The target is a DUF952 domain-containing protein from Microbotryum, or possibly one domain of it. The site combines a largely hydrophobic N-terminal helix, bearing L5, L8 and F9, with a mixed nonpolar and charged surface around F102, K106 and Y120. The binder is a helical miniprotein of 63 residues. All structures and binding effects here are computed, not measured, and may be mistaken.

Target sequence: MLKSLMGLFSKASSSAGASSSAPPTYVYKLVTHPTVNQRYAFPIPIPASHEFAISELDAKASGDGFIHLSMADQVQGTLERFFPQDQIVTLLKVDFGRLAGFKVVKWEKASNGQEYPHLYAVSLEGEYIDSFRELARGDEGRQPWAEVIEKARREGWLQH

Starting binder: PPLLTPRRIFDLAENLYEAMKDGRITAGDVVEAWRKMSPEEREILLEILALYPIIKAIREAAQ

Predicted structure:
């Protein structure tokens, strides 16, 4: 029974910075494919212990000490800014309530003025992944990300 | 399952570092929690505290 220990950490819940908003149910992590024809860069089903570490893209953001996540309404913009040439990107749907029980997520302003969830941890484990979805653009990659994301939203997969 | 795996202990050490850096947990909070903890909980907290300087070094090097 770990009531006193976990009570210390529940006082410190780190969704701070957005005090007027309810926390989300899900946050999202984009994972690149090495090539258009390659299967996923992780085992399927994803093992609970599988580690998604700080990516090369995360590190390019000036050596940030966190993993970049997105809210549901931020996924399209992130795809357009950082994946404009990719035909396929995988989106990991992360259970925020479970994640925040053990790890720290902070909402911090990016250069565009929007606040994004940043996971202050060396890795994100498979146990936190609710599901994933391959986002593939048709028309040899000419299909806008907006259409791909709207489909995911209409189908009910991309949820707040 | 085990109460806390090594991964979970590491995660709580990262959490503690961030919380103390941000002022969300103070040294006084840790002392007060210690007073209420069972012996098993105290041993886990000591493991967390032993990782704290390593976590601090990792986080500060990543800035």
């Amino acid at each position: 029974m770990l009531k006193s220990l976990m009570g210390l950490f529940s006082k410190a819940s780190s969704s701070a910075g957005a005090s007027s908003s309810a926390p989300p149910t899900y946050v999202y992590k984009l994972v690149t494919h090495p090539t258009v024809n390659q299967r996923y860069a992780f085992p399927i089903p994803i093992p609970a212990s599988h580690e998604f570490a700080i990516s090369e893209l995360d590190a390019k953001a000036s050596g940030d000490g966190f993993i970049h996540l997105s809210m549901a309404d931020q996924v399209q913009g992130t795809l357009e800014r950082f994946f404009p040439q990719d035909q396929i990107v995988t989106l990991l749907k992360v259970d925020f309530g479970r994640l925040a029980g053990f790890k720290v997520v902070k909402w911090e302003k990016a250069s565009n003025g929007q606040e994004y969830p940043h996971l202050y941890a060396v890795s994100l484990e498979g146990e936190y992944i609710d599901s994933f979805r391959e986002l593939a653009r048709g028309d040899e990659g000419r299909q806008p990300w907006a259409e791909v994301i709207e489909k995911a939203r209409r189908e009910g997969w991309l949820q707040h | 399952p085990p109460l806390l795996t090594p991964r979970r202990i590491f995660d709580l050490a990262e959490n503690l570092y961030e919380a103390m850096k941000d002022g969300r947990i103070t040294a006084g909070d840790v002392v007060e929690a210690w007073r209420k903890m069972s012996p098993e909980e105290r041993e886990i907290l000591l493991e967390i505290l032993a990782l704290y300087p390593i976590i601090k070094a990792i986080r500060e090097a990543a800035q």

## Mutant 1

Q: What does E14->L + E18->R do to the starting binder?

A: Predicted affinity decreases. Originally, binder E14 hydrogen-bonds to the backbone of target V122, and E18 forms a salt bridge with target K106. Leucine cannot make that hydrogen bond, and arginine may repel the lysine. The mutant has no reliable pose, and either change could be responsible.

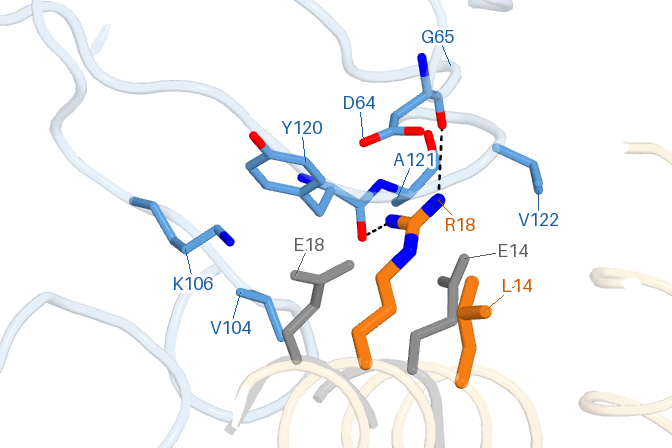
E14->L + E18->R near target V104, K106, Y120 and V122, with old side chains gray, new ones orange and target residues blue. Dashes in these pictures mark polar contacts in a single prediction; only those that persist from model to model count as bonds in the text.

## Mutant 2

Q: How does I48->V + A62->S fare?

A: The predicted effect is negative. Binder I48 rests against target F9, while A62 only grazes target G63 and D64. The shorter valine may reach F9 less well, but the binding mode is uncertain and the serine's share is unknown.

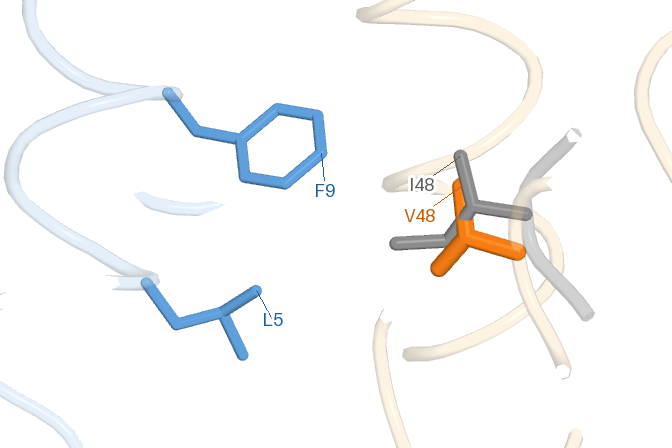
I48->V beside target L5 and F9.

## Mutant 3

Q: What happens with N15->W?

A: This is predicted to be harmful. Binder N15 fits against target F9 and V104 and hydrogen-bonds to the backbone of target F102. Tryptophan is probably too bulky to do the same, though no dependable pose confirms this.

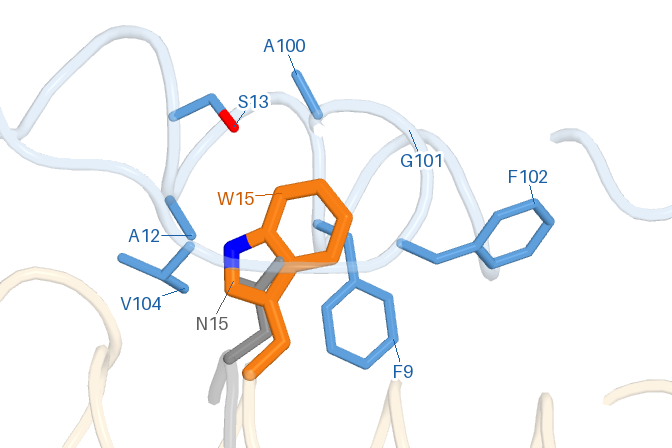
N15->W among target F9, F102 and V104.

## Mutant 4

Q: What follows from L12->V + K36->Y?

A: Predicted affinity decreases sharply, and the binder's placement becomes unclear. Binder L12 nestles among target M6, F9 and F102, a cluster that valine might underfill. K36 hydrogen-bonds to target S4 through its backbone, which tyrosine could in principle still do. Neither change is tested separately.

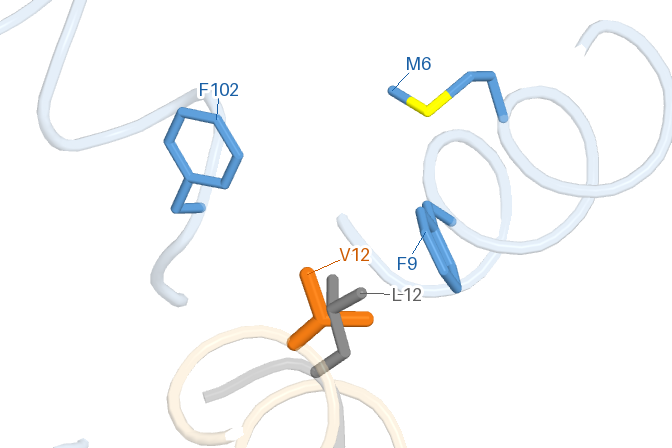
L12->V among target M6, F9 and F102.

## Mutant 5

Q: What is the effect of R24->K?

A: It is predicted to be helpful, and this becomes the current lead. Binder R24 hydrogen-bonds to the backbone of target A12 but sits near the positive target K106. Lysine only brushes target K11, A12 and S14, while binder A19 gains contact with A12. Relief of repulsion may outweigh the lost hydrogen bond.

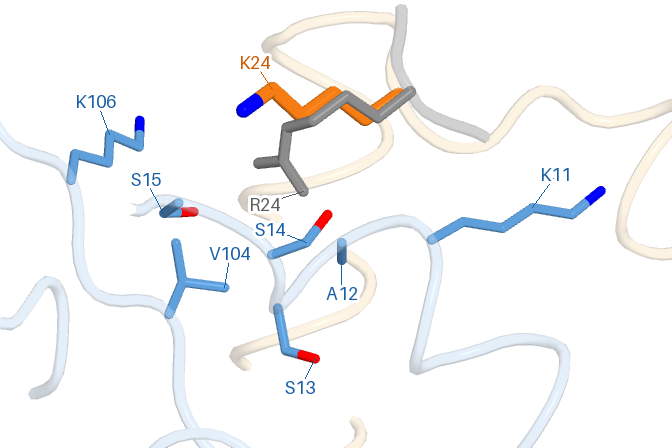
R24->K near target K11, A12, S14 and K106.

## Mutant 6

Q: How does R7->F + D29->H compare with the current lead?

A: The predicted effect is negative. Binder R7 forms salt bridges with target E51 and E125, and D29 pairs with target K11. Both replacements give up a complementary charge, a plausible cause, although the mutant's pose is doubtful and the two effects cannot be separated.

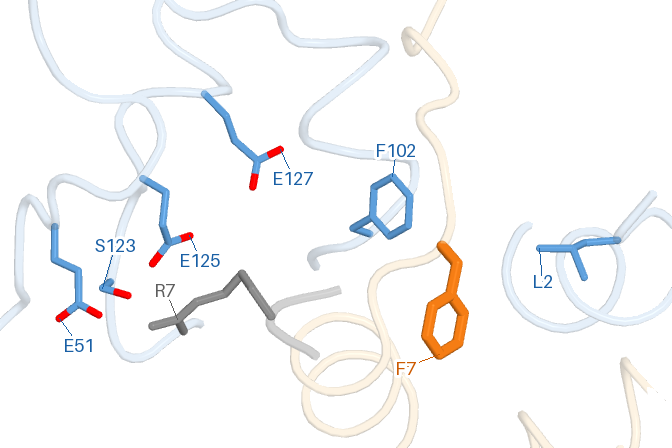
R7->F near target E51 and E125, with the mutant laid onto the earlier design's pose.

## Mutant 7

Q: What about F10->I + E41->K?

A: The pair is predicted to be very harmful, leaving no trustworthy pose. Binder F10 lies against target V122. E41 accepts backbone hydrogen bonds from target K3, S4 and L5, at the start of a helix, where a negative charge is well suited. Lysine cannot fill that role, though losing the aromatic ring may also matter.

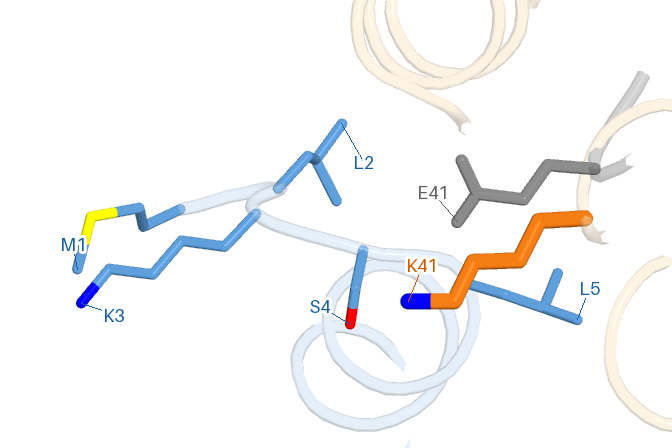
E41->K beside target L2, K3, S4 and L5.

## Mutant 8

Q: What does I44->L do?

A: Predicted affinity decreases. Binder I44 touches target L2 and L5, whereas leucine keeps only L5. These side chains are equal in size, so the position of the branch seems to matter.

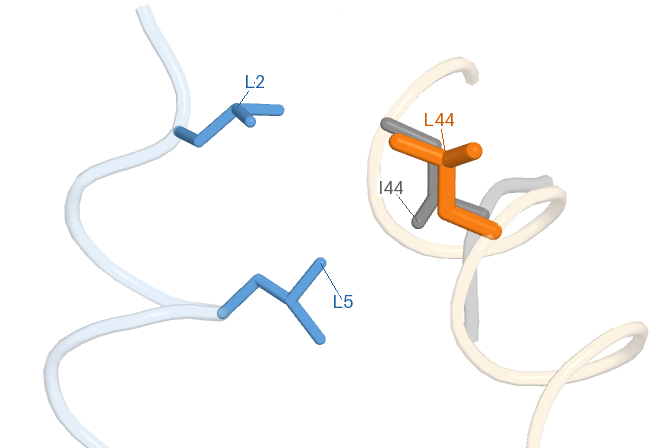
I44->L beside target L2 and L5.

## Mutant 9

Q: How does L12->Q turn out?

A: The predicted effect is strongly negative, with no convincing pose. Glutamine would put a polar amide where leucine meets target M6, F9 and F102. Together with the earlier valine mutant, this suggests a need for a nonpolar side chain with leucine's reach.

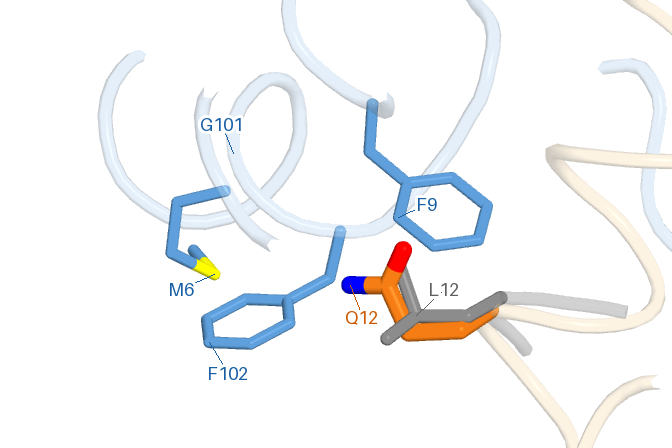
L12->Q among target M6, F9 and F102.

## Mutant 10

Q: What comes of E18->D?

A: Predicted affinity decreases greatly. Besides pairing with target K106, binder E18 lies across target V104 and Y120. Aspartate keeps the charge but has less hydrocarbon to cover that patch. This is an inference, since the mutant cannot be placed reliably.

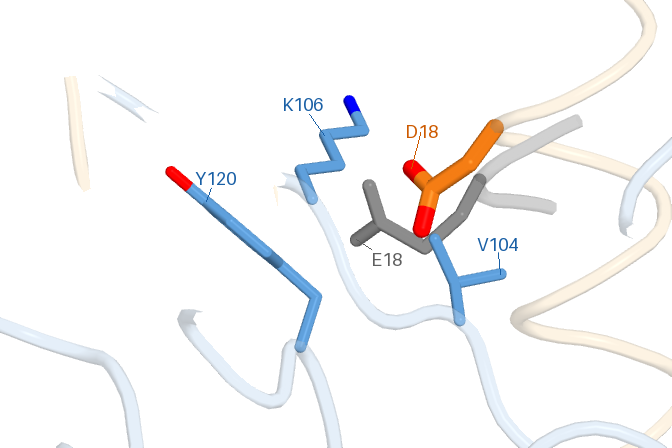
E18->D near target V104, K106 and Y120.

## Mutant 11

Q: How does D11->S fare?

A: The predicted effect is positive, and the change joins R24->K in the current lead. Binder D11 forms a salt bridge with target K103 but also lies near the negative target E125. Serine still touches K103 and hydrogen-bonds to it, presumably without the repulsion. Elsewhere, binder R59 switches its hydrogen bond from the backbone of target G65 to that of Y120, binder A62 meets target D64, and binder A19 leaves target A12.

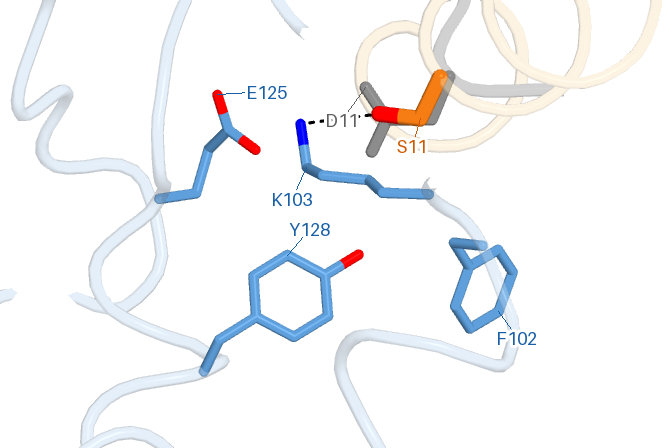
D11->S near target K103 and E125.

## Mutant 12

Q: What happens with L45->M?

A: It is predicted to be harmless, with no clear gain, so the current lead stays. Binder L45 hardly reaches target L5, while methionine settles against L5 and L8. Binder A19 regains target A12, but M37 loses target S4. Extra contact does not always bring a predicted benefit.

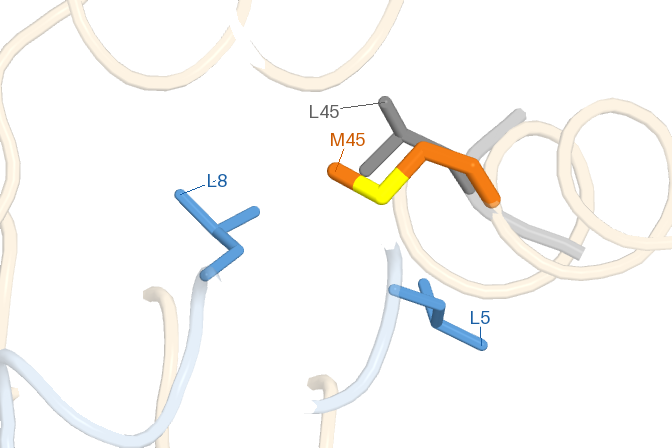
L45->M beside target L5 and L8.

## Mutant 13

Q: What does E14->L + L45->F do?

A: Predicted affinity decreases steeply. Binder F45 reaches target L5 and L8, but L14 has no lasting contact, giving up glutamate's hold on target A121 and the V122 backbone. Binder N15 gains a hydrogen bond to the backbone of target G101, while R7 loses target E51 and S11 loses target K103. Both mutants containing L14 fare worse, which casts suspicion on it without isolating it.

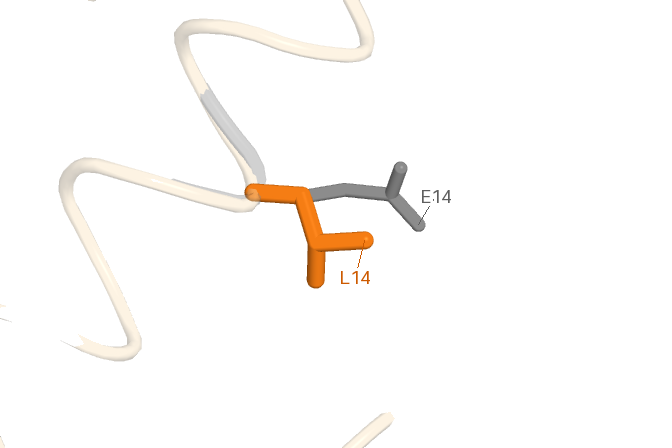
E14->L, with the old binder laid onto the new pose and no target residue near enough to draw.

## Mutant 14

Q: What is the effect of I54->P?

A: The change is predicted to be helpful and is carried into the current lead. Neither isoleucine nor proline makes steady contact with the target from this spot in the binder's third helix, so the contacts do not explain the result.

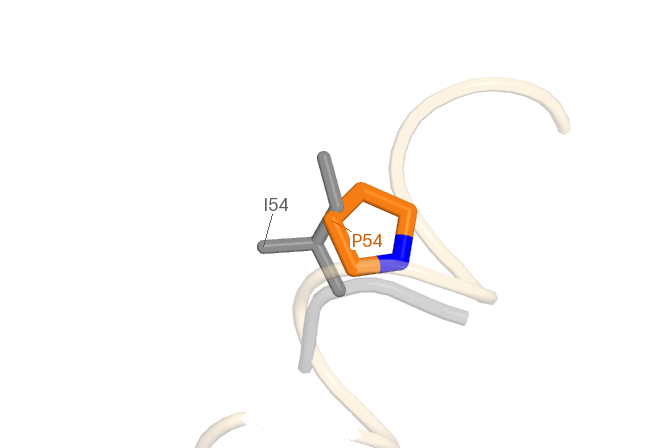
I54->P, with no target residue near enough to draw.

## Mutant 15

Q: How does E18->N compare?

A: It is predicted to be very harmful, and the pose is again unresolved. Asparagine loses glutamate's charge pairing with target K106. Like aspartate, it is also short and polar, probably a poor cover for target V104 and Y120.

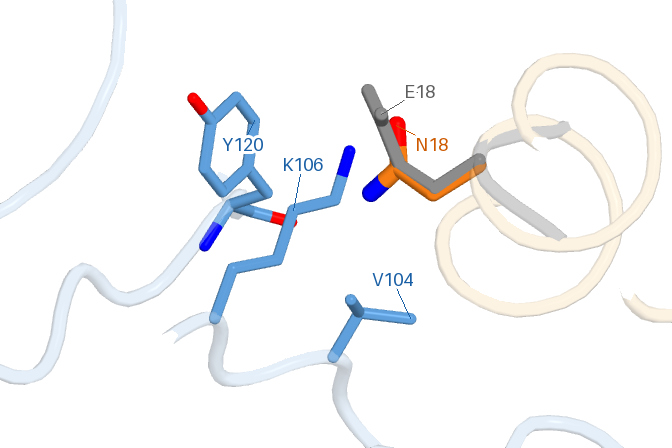
E18->N near target V104, K106 and Y120, with the mutant laid onto the earlier design's pose.

## Mutant 16

Q: What follows from E18->I + L45->M?

A: Predicted affinity increases, and both changes are kept. Binder I18 gives up the salt bridge with target K106 but still covers V104 and Y120, while M45 extends from target L5 to L8. Binder K21 no longer sits near the like-charged target K106, and K24 and I25 lose contact with target A12 and F9, respectively. L45->M alone was neutral in an earlier lead, which points toward I18 without proving it. Nonpolar coverage appears to matter more than charge at position 18.

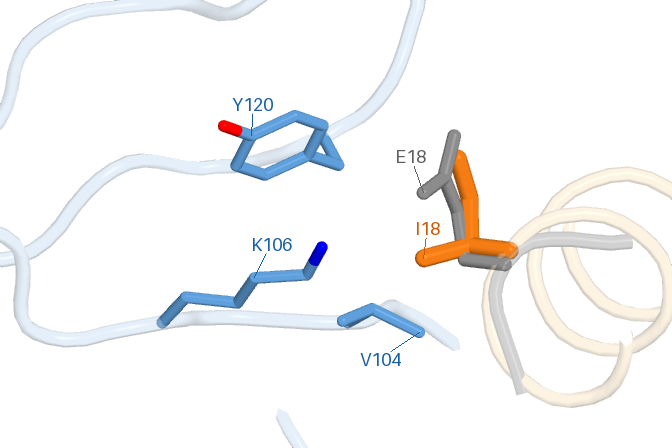
E18->I near target V104, K106 and Y120.

## The best design

Mutant 16 is the best overall, carrying D11->S + E18->I + R24->K + L45->M + I54->P. Its predicted affinity is far above that of the starting binder, and its interface is modelled with confidence.

Final binder: PPLLTPRRIFSLAENLYIAMKDGKITAGDVVEAWRKMSPEEREIMLEILALYPPIKAIREAAQ

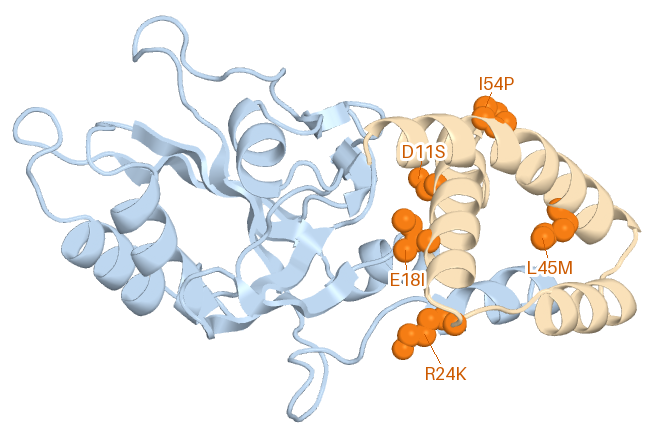
The whole final complex, with the target pale blue, the binder pale orange and side chains that differ from the start as orange spheres.

## What the target wants

The predictions favor a well-fitted hydrophobic center. Binder L12 lies among target M6, F9 and F102, I44 against target L2 and L5, and I48 against F9. Isoleucine at binder position 18 suits target V104 and Y120, and methionine is accommodated at 45.

Around this center, they favor polar groups that meet the target's backbone: binder E41 at the start of the N-terminal helix, N15 at F102 and E14 at V122. Complementary charges persist between binder R7 and target E51, and between binder D29 and target K11. The evidence for E14, E41, I48, R7 and D29 comes only from paired changes. Where the target presents mixed charges, as with K103 and E125, a small neutral serine at binder position 11 is preferred to aspartate. Lysine is preferred to arginine at 24, and proline is favored at 54 for unexplained reasons.

The predictions argue against a polar side chain at binder position 12, a bulky one at 15, short polar ones at 18 and leucine at 44. More tentatively, they discourage shortening 12 or 48, placing leucine at 14 and reversing the charge at 41.